Q: The target is a DUF5675 domain-containing protein from Prevotellaceae: MEIIIRRIALKKGYTIGNLYILPEQANNEEKAVPEWFCNTMEPTARKLTSRMPLTVIRRHKIIGKTAIPTGRYRILITRSRRFGRWLPLLLNVKGFEGIRIHAGNKPEDTKGCILLGFNRRKGYVLDSTRCVLTLVKMMTEAMEKGEKVFVTVK

The starting minibinder is: MAREFLRRAVDDPDFADPDSPAFQAALASLPPRMRRQAQRLYGKDADRLTDREQEREGREFYDRYMQ

Predicted structure:
Amino acid sequence: MEIIIRRIALKKGYTIGNLYILPEQANNEEKAVPEWFCNTMEPTARKLTSRMPLTVIRRHKIIGKTAIPTGRYRILITRSRRFGRWLPLLLNVKGFEGIRIHAGNKPEDTKGCILLGFNRRKGYVLDSTRCVLTLVKMMTEAMEKGEKVFVTVK
Amino acid sequence: MAREFLRRAVDDPDFADPDSPAFQAALASLPPRMRRQAQRLYGKDADRLTDREQEREGREFYDRYMQ
Repeated sequence: MEIIIRRIALKKGYTIGNLYILPEQANNEEKAVPEWFCNTMEPTARKLTSRMPLTVIRRHKIIGKTAIPTGRYRILITRSRRFGRWLPLLLNVKGFEGIRIHAGNKPEDTKGCILLGFNRRKGYVLDSTRCVLTLVKMMTEAMEKGEKVFVTVK
Repeated sequence: MAREFLRRAVDDPDFADPDSPAFQAALASLPPRMRRQAQRLYGKDADRLTDREQEREGREFYDRYMQ
């Protein structure tokens, strides 16, 4: 299962993105068309990439106020003690630890994690909990088929 | 078995509580080695794991049992 987050609005205090899901192909000859699912919200994007050395990432990172580097990350679903539920966890995020996809509505609700929702109000993502629960169910269904789940942030 | 454990963890609100009877019964049904790893990673003592440990052990659990 492949998920794409395309950052579309790089604001001073937060970042808005579009989240797409690549549908499963019927055969190897058909190209998958990304299907829009919801918006995302992250901290301020600082042009970090996974190709950068860790030292460069740390130099430009402002703790708790920096969106993760662009890159492709494997996702696991693990129990979050902080949120008391099973949530997506991004692996091997250079310069960051404990990066999840979780519910939240506004920039103060993330210190590096990815919030889901609908950006129908400036500075907010609405209906966040429903978006997270629906996406997690889709990820679990893919994992039950033996598929790995990846998110590409770009 | 591991795939069904994950599905229940997502679908069942009681699985969010490691002390719940539903979670404990599901743990007890796992093979011994898998049970020990699941208990360490998702049980009531999992709170002692750092974020780095959770990532490493979570990946090892998935690579071993979710293939």

A: Every structure and outcome here comes from prediction, not from measurement.

Q: What does L6F do in the binder's first helix?

A: Predicted binding stays about the same, so the starting design remains the incumbent, the best so far. Leu6 rests against the target's Ile77, Trp86 and Met143, while Phe6 keeps only Trp86. The site seems to tolerate either hydrophobic side chain.

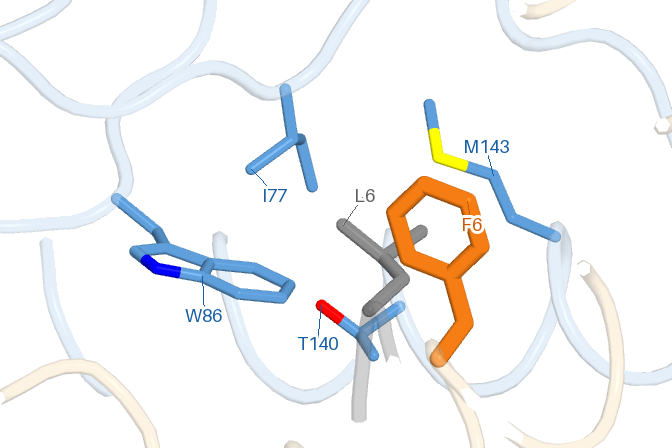
L6F, with the old side chain gray, the new one orange, and target Ile77, Trp86, Thr140 and Met143 blue. These views use one predicted model apiece and draw its polar contacts as dashes; the description keeps to bonds found in a majority of the models.

Q: And F23Y in helix 2, together with D47N in helix 4?

A: The pair underperforms in silico and is dropped. Phe23 grazes target Trp86, whereas Tyr23 has no stable contact. Asp47 forms a salt bridge with target Arg79 and lies against Arg81; neutral Asn47 only brushes Arg81. Binder Ala16 gains a backbone hydrogen bond to Arg79. The lost charge may matter, but neither replacement is isolated.

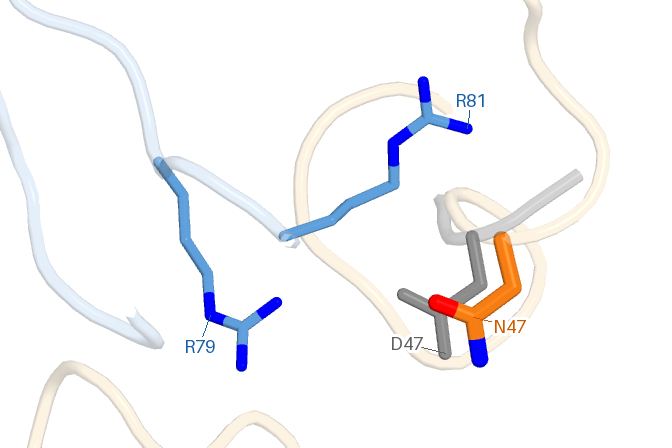
D47N beside target Arg79 and Arg81.

Q: How does A9M fare in helix 1?

A: It is predicted to bind worse. Met9 keeps alanine's contact with target Trp86 and adds a backbone hydrogen bond to it, while binder Val10 gains Trp86 and Ala16 bonds to target Arg79. However, the binder loses contacts from Leu6 to Met143 and from Val10 to Val136, plus the Asp47 salt bridge. The longer side chain may shift how the binder sits.

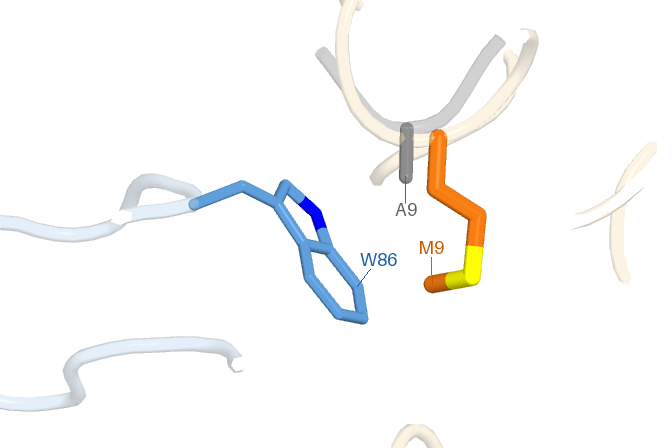
A9M next to target Trp86.

Q: What about Y62M in helix 5?

A: Predicted affinity falls sharply. Tyr62 lies against target Leu76 and Met143 and hydrogen-bonds to the Ile77 backbone. With methionine, the binder cannot be placed reliably, plausibly because both the ring and its hydroxyl are gone.

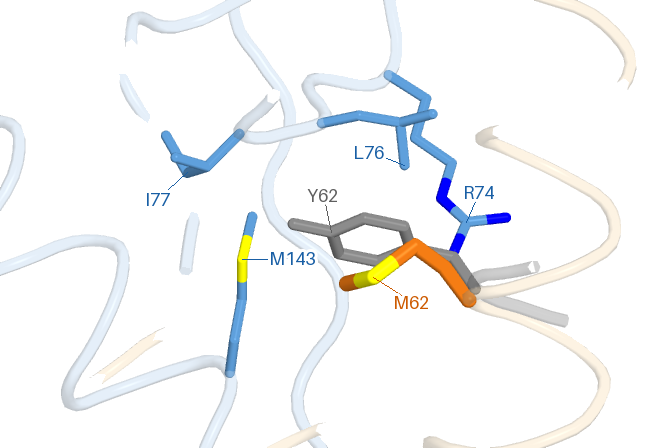
Y62M with target Arg74, Leu76, Ile77 and Met143.

Q: What happens with G43D, in the loop after helix 3?

A: The modelled interaction gets much weaker. Gly43 only skims target Arg79, and the variant's position is uncertain, so contacts do not explain the loss. Perhaps the loop needs backbone angles that glycine adopts most easily.

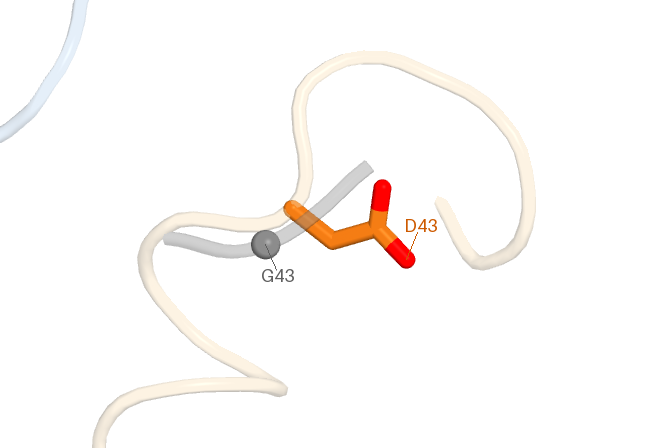
G43D, with no target residue close enough to draw.

Q: How does Y62W compare with the incumbent?

A: It is inferior by the score. No dependable binding arrangement emerges. Tryptophan is aromatic but bulkier, and probably cannot reproduce tyrosine's hydrogen bond to target Ile77.

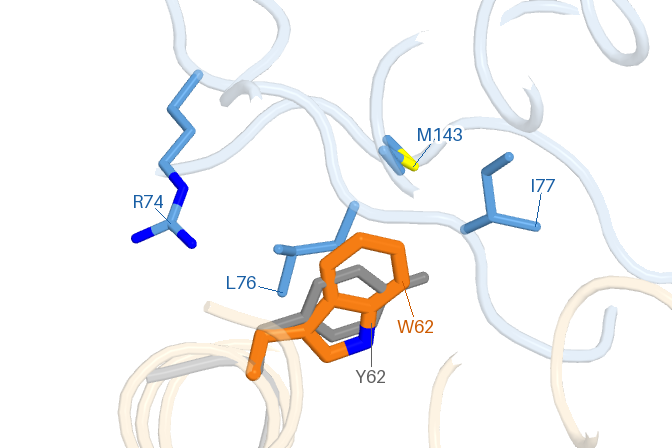
Y62W among target Arg74, Leu76, Ile77 and Met143.

Q: And D63P, one residue along helix 5?

A: It is predicted to bind far worse. Asp63 makes a salt bridge with target Arg74, while the proline variant has no trustworthy placement. Proline removes the charge and tends to disrupt helices, and either could contribute.

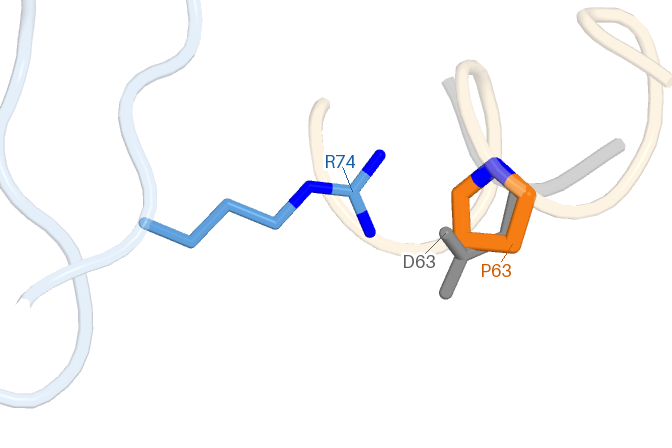
D63P near target Arg74.

Q: What does D47W do in helix 4?

A: Predicted affinity falls. Trp47 still touches target Arg81 and adds a backbone hydrogen bond to it, but gives up the salt bridge with Arg79. As in the trial containing D47N, this suggests that an acid suits these arginines in the starting design.

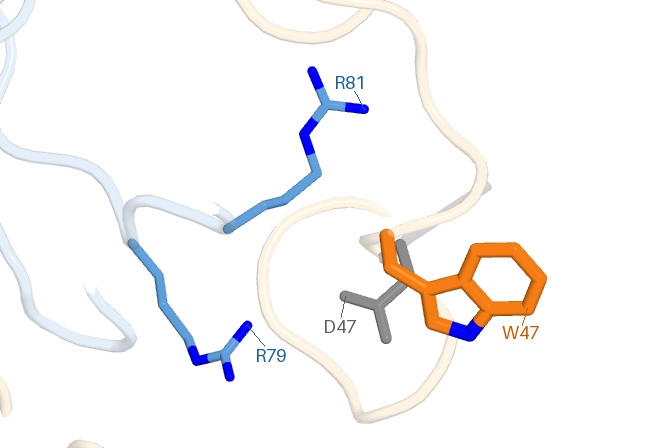
D47W with target Arg79 and Arg81.

Q: How about Y42F in helix 3?

A: It outperforms the start in silico and becomes the incumbent. Both rings sit against target Thr78 and Trp86, so the contacts offer no explanation. Possibly tyrosine's hydroxyl is partly buried without a good partner, a cost that phenylalanine avoids.

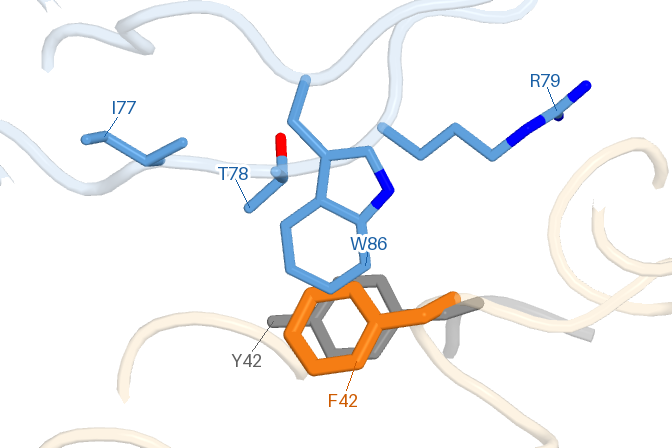
Y42F beside target Ile77, Thr78, Arg79 and Trp86.

Q: What follows from combining F42W and Y62W?

A: The modelled interaction gets weaker, so Phe42 and Tyr62 stay. Trp42 retains target Thr78 and Trp86 and gains a hydrogen bond to the Ile77 backbone. Trp62 keeps target Met143 but loses Leu76 and its own bond to Ile77. The earlier Y62W trial makes that replacement the likelier cause, leaving the effect of F42W unknown.

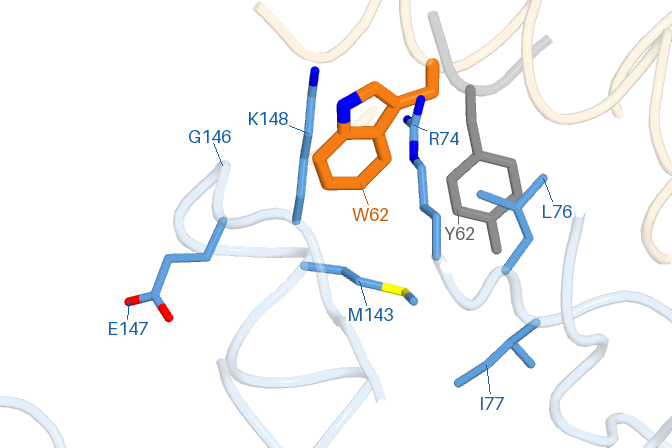
Y62W with target residues including Leu76, Ile77 and Met143.

Q: And L6F together with A16R, in the loop after helix 1?

A: Predicted affinity rises, and both join the incumbent. Phe6 trades target Ile77 for Glu144 while keeping Trp86, Thr140 and Met143. Arg16 leans on target Trp86, in place of alanine's backbone bond to Arg79. Elsewhere, binder Phe15 meets Trp86, Leu41 forms a backbone-to-backbone bond with Arg79, and Val10 moves from target Val136 to Glu141. Binder Asp47 loses its bonds to Arg79 and Arg81. L6F alone is neutral in the starting design, which hints that Arg16 or the combination is responsible.

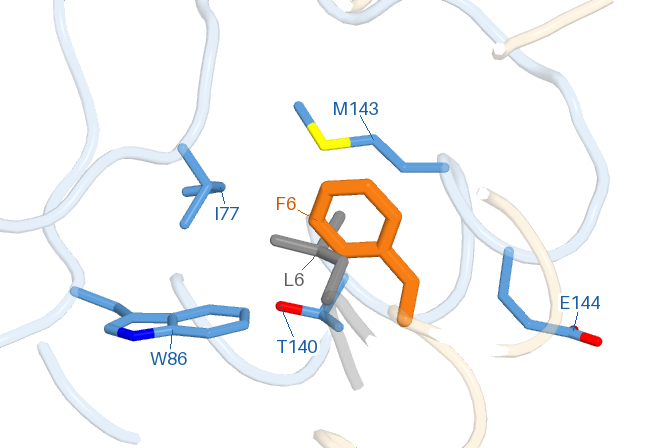
L6F amid target Ile77, Trp86, Thr140, Met143 and Glu144.

Q: What does T50Y do, in the loop before helix 5?

A: It underperforms by a wide margin in silico. Thr50 has no lasting target contact, and the variant's placement is unreliable, so contacts leave the cause open. A large ring might crowd the interface, or threonine might stabilize the start of the helix.

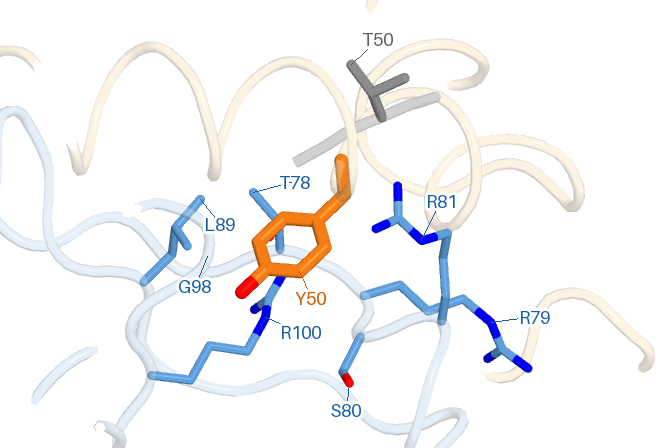
T50Y laid onto the earlier design's pose, near target Arg79, Ser80, Arg81 and Arg100.

Q: How does F42E fare in helix 3?

A: It is far inferior by the score. Phe42 nestles against target Thr78 and Trp86, with a backbone hydrogen bond to the latter; Glu42 yields no convincing complex. Burying a charge where a ring fits is probably costly.

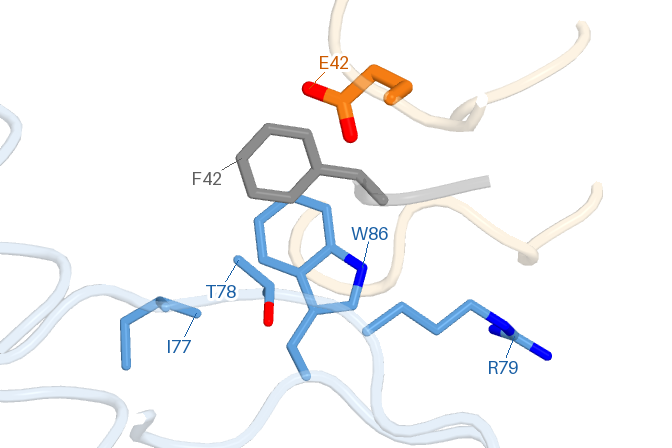
F42E overlaid on the earlier design's pose, with target Ile77, Thr78, Arg79 and Trp86.

Q: What about the loop replacement R16V?

A: Predicted affinity falls steeply. Arg16 lies along target Trp86, whereas the valine variant cannot be positioned with confidence. A short side chain that branches near the backbone may lack the reach and strain the loop.

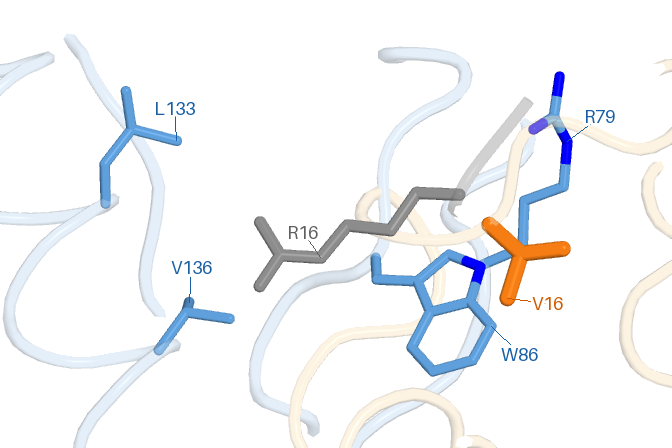
R16V on the earlier design's pose, near target Arg79, Trp86, Leu133 and Val136.

Q: And R59D in helix 5?

A: The modelled interaction gets far weaker. Asp59 keeps arginine's contact with target Leu91 and adds a salt bridge with Arg74, while binder Arg16 gains a backbone bond to target Arg79. These contacts do not account for the result: a new salt bridge is no guarantee of a better prediction.

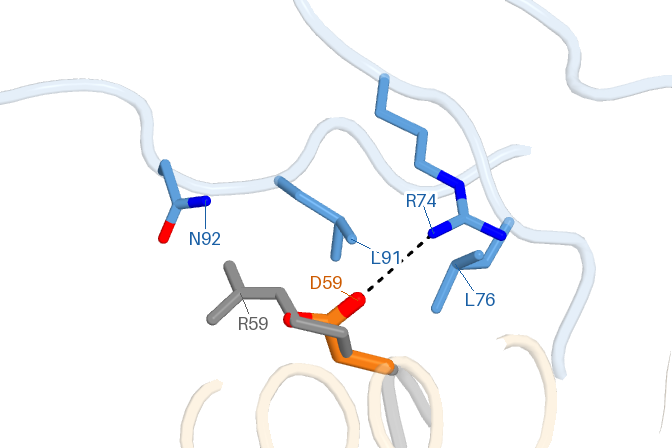
R59D beside target Arg74, Leu76, Leu91 and Asn92.

Q: What comes of R7K in helix 1?

A: It is about level by the score, and the incumbent keeps Arg7. Both side chains are long and positive, and both touch target Glu144, which probably makes them interchangeable.

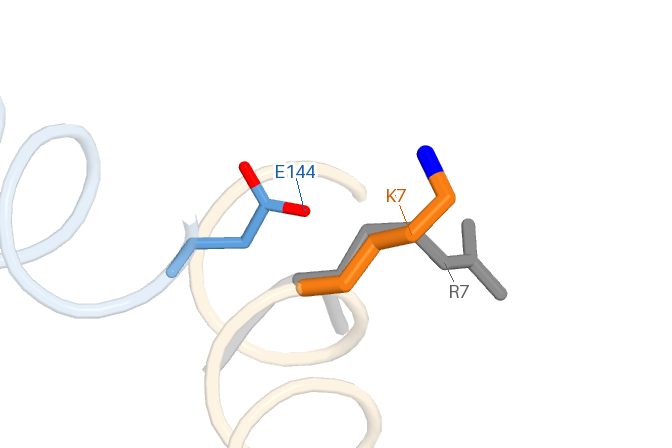
R7K next to target Glu144.

Q: How does R16E compare?

A: It is predicted to bind better and is carried forward. Glu16 preserves the contact with target Trp86, hydrogen-bonds to that residue's backbone, and settles against Arg85 in a salt bridge. Its own backbone bonds to target Arg79. A long side chain appears useful in this loop, and a negative one likely suits Arg85 better than a positive one.

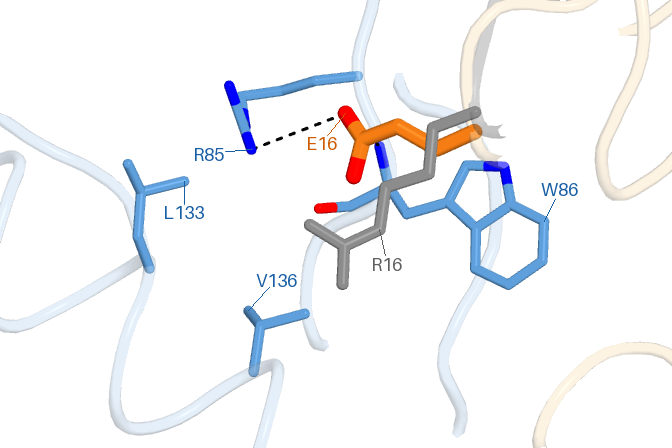
R16E with target Arg85, Trp86, Leu133 and Val136.

Q: What happens with A9Y in helix 1?

A: The modelled interaction gets stronger, so Tyr9 enters the incumbent. Alanine reaches only target Trp86, while tyrosine also covers Val136 and Thr140. Since methionine underperforms here in the starting design, the flat ring may matter more than size alone.

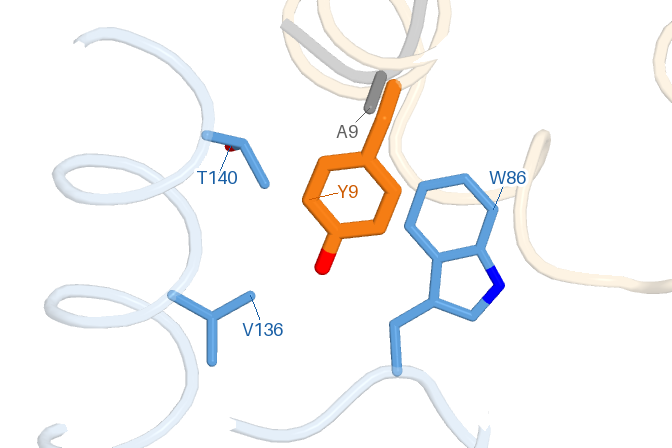
A9Y beside target Trp86, Val136 and Thr140.

Q: And R3E, near the start of that helix?

A: Predicted affinity hardly changes, and Arg3 stays. Arginine touches target Glu144, Lys145 and Gly146 and hydrogen-bonds to the Glu144 backbone. Glu3 merely rests on Glu144, while binder Met66 picks up Gly146. The position seems to accept either charge.

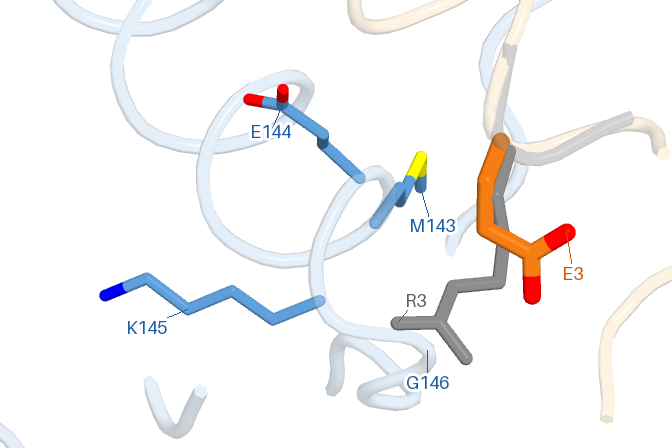
R3E near target Met143, Glu144, Lys145 and Gly146.

Q: Which design is best overall?

A: The one carrying L6F, A9Y, A16E and Y42F. Its interface is modelled with confidence, and it is predicted to bind far better than the start: MAREFFRRYVDDPDFEDPDSPAFQAALASLPPRMRRQAQRLFGKDADRLTDREQEREGREFYDRYMQ

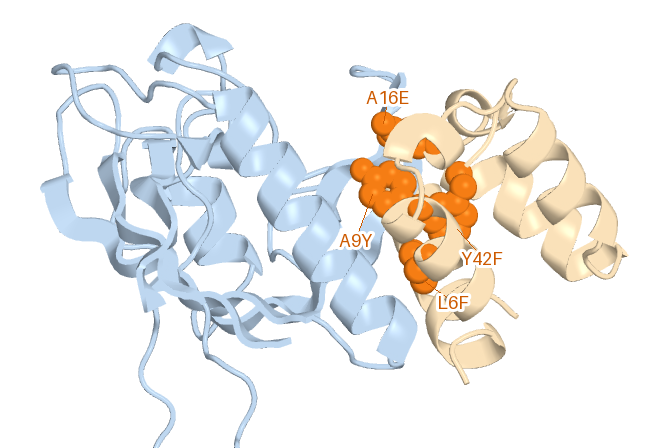
The final complex, with the target pale blue, the binder pale orange, and side chains that differ from the start as orange spheres.

Q: What does this target want from a binder?

A: The predictions favor aromatic rings around target Trp86, notably binder Phe42 and Tyr9, supported by Phe5, Phe15 and Phe23. They also favor glutamate at binder position 16, facing target Arg85, and a large hydrophobic residue at position 6, near target Met143.

In binder helix 5, they favor keeping Tyr62 for its packing and its bond to target Ile77, Asp63 opposite target Arg74, and Arg59 against target Leu91. Binder Gln54 and Glu55 hydrogen-bond to the target's backbone, though no trial tests them. Positions 3 and 7 appear more forgiving.

The binder replacements to avoid, by these predictions, are an acid at 42 or 59, methionine at 9, valine at 16, methionine or tryptophan at 62, and proline at 63. Loop residues Gly43 and Thr50 also look worth keeping, despite making little or no contact with the target.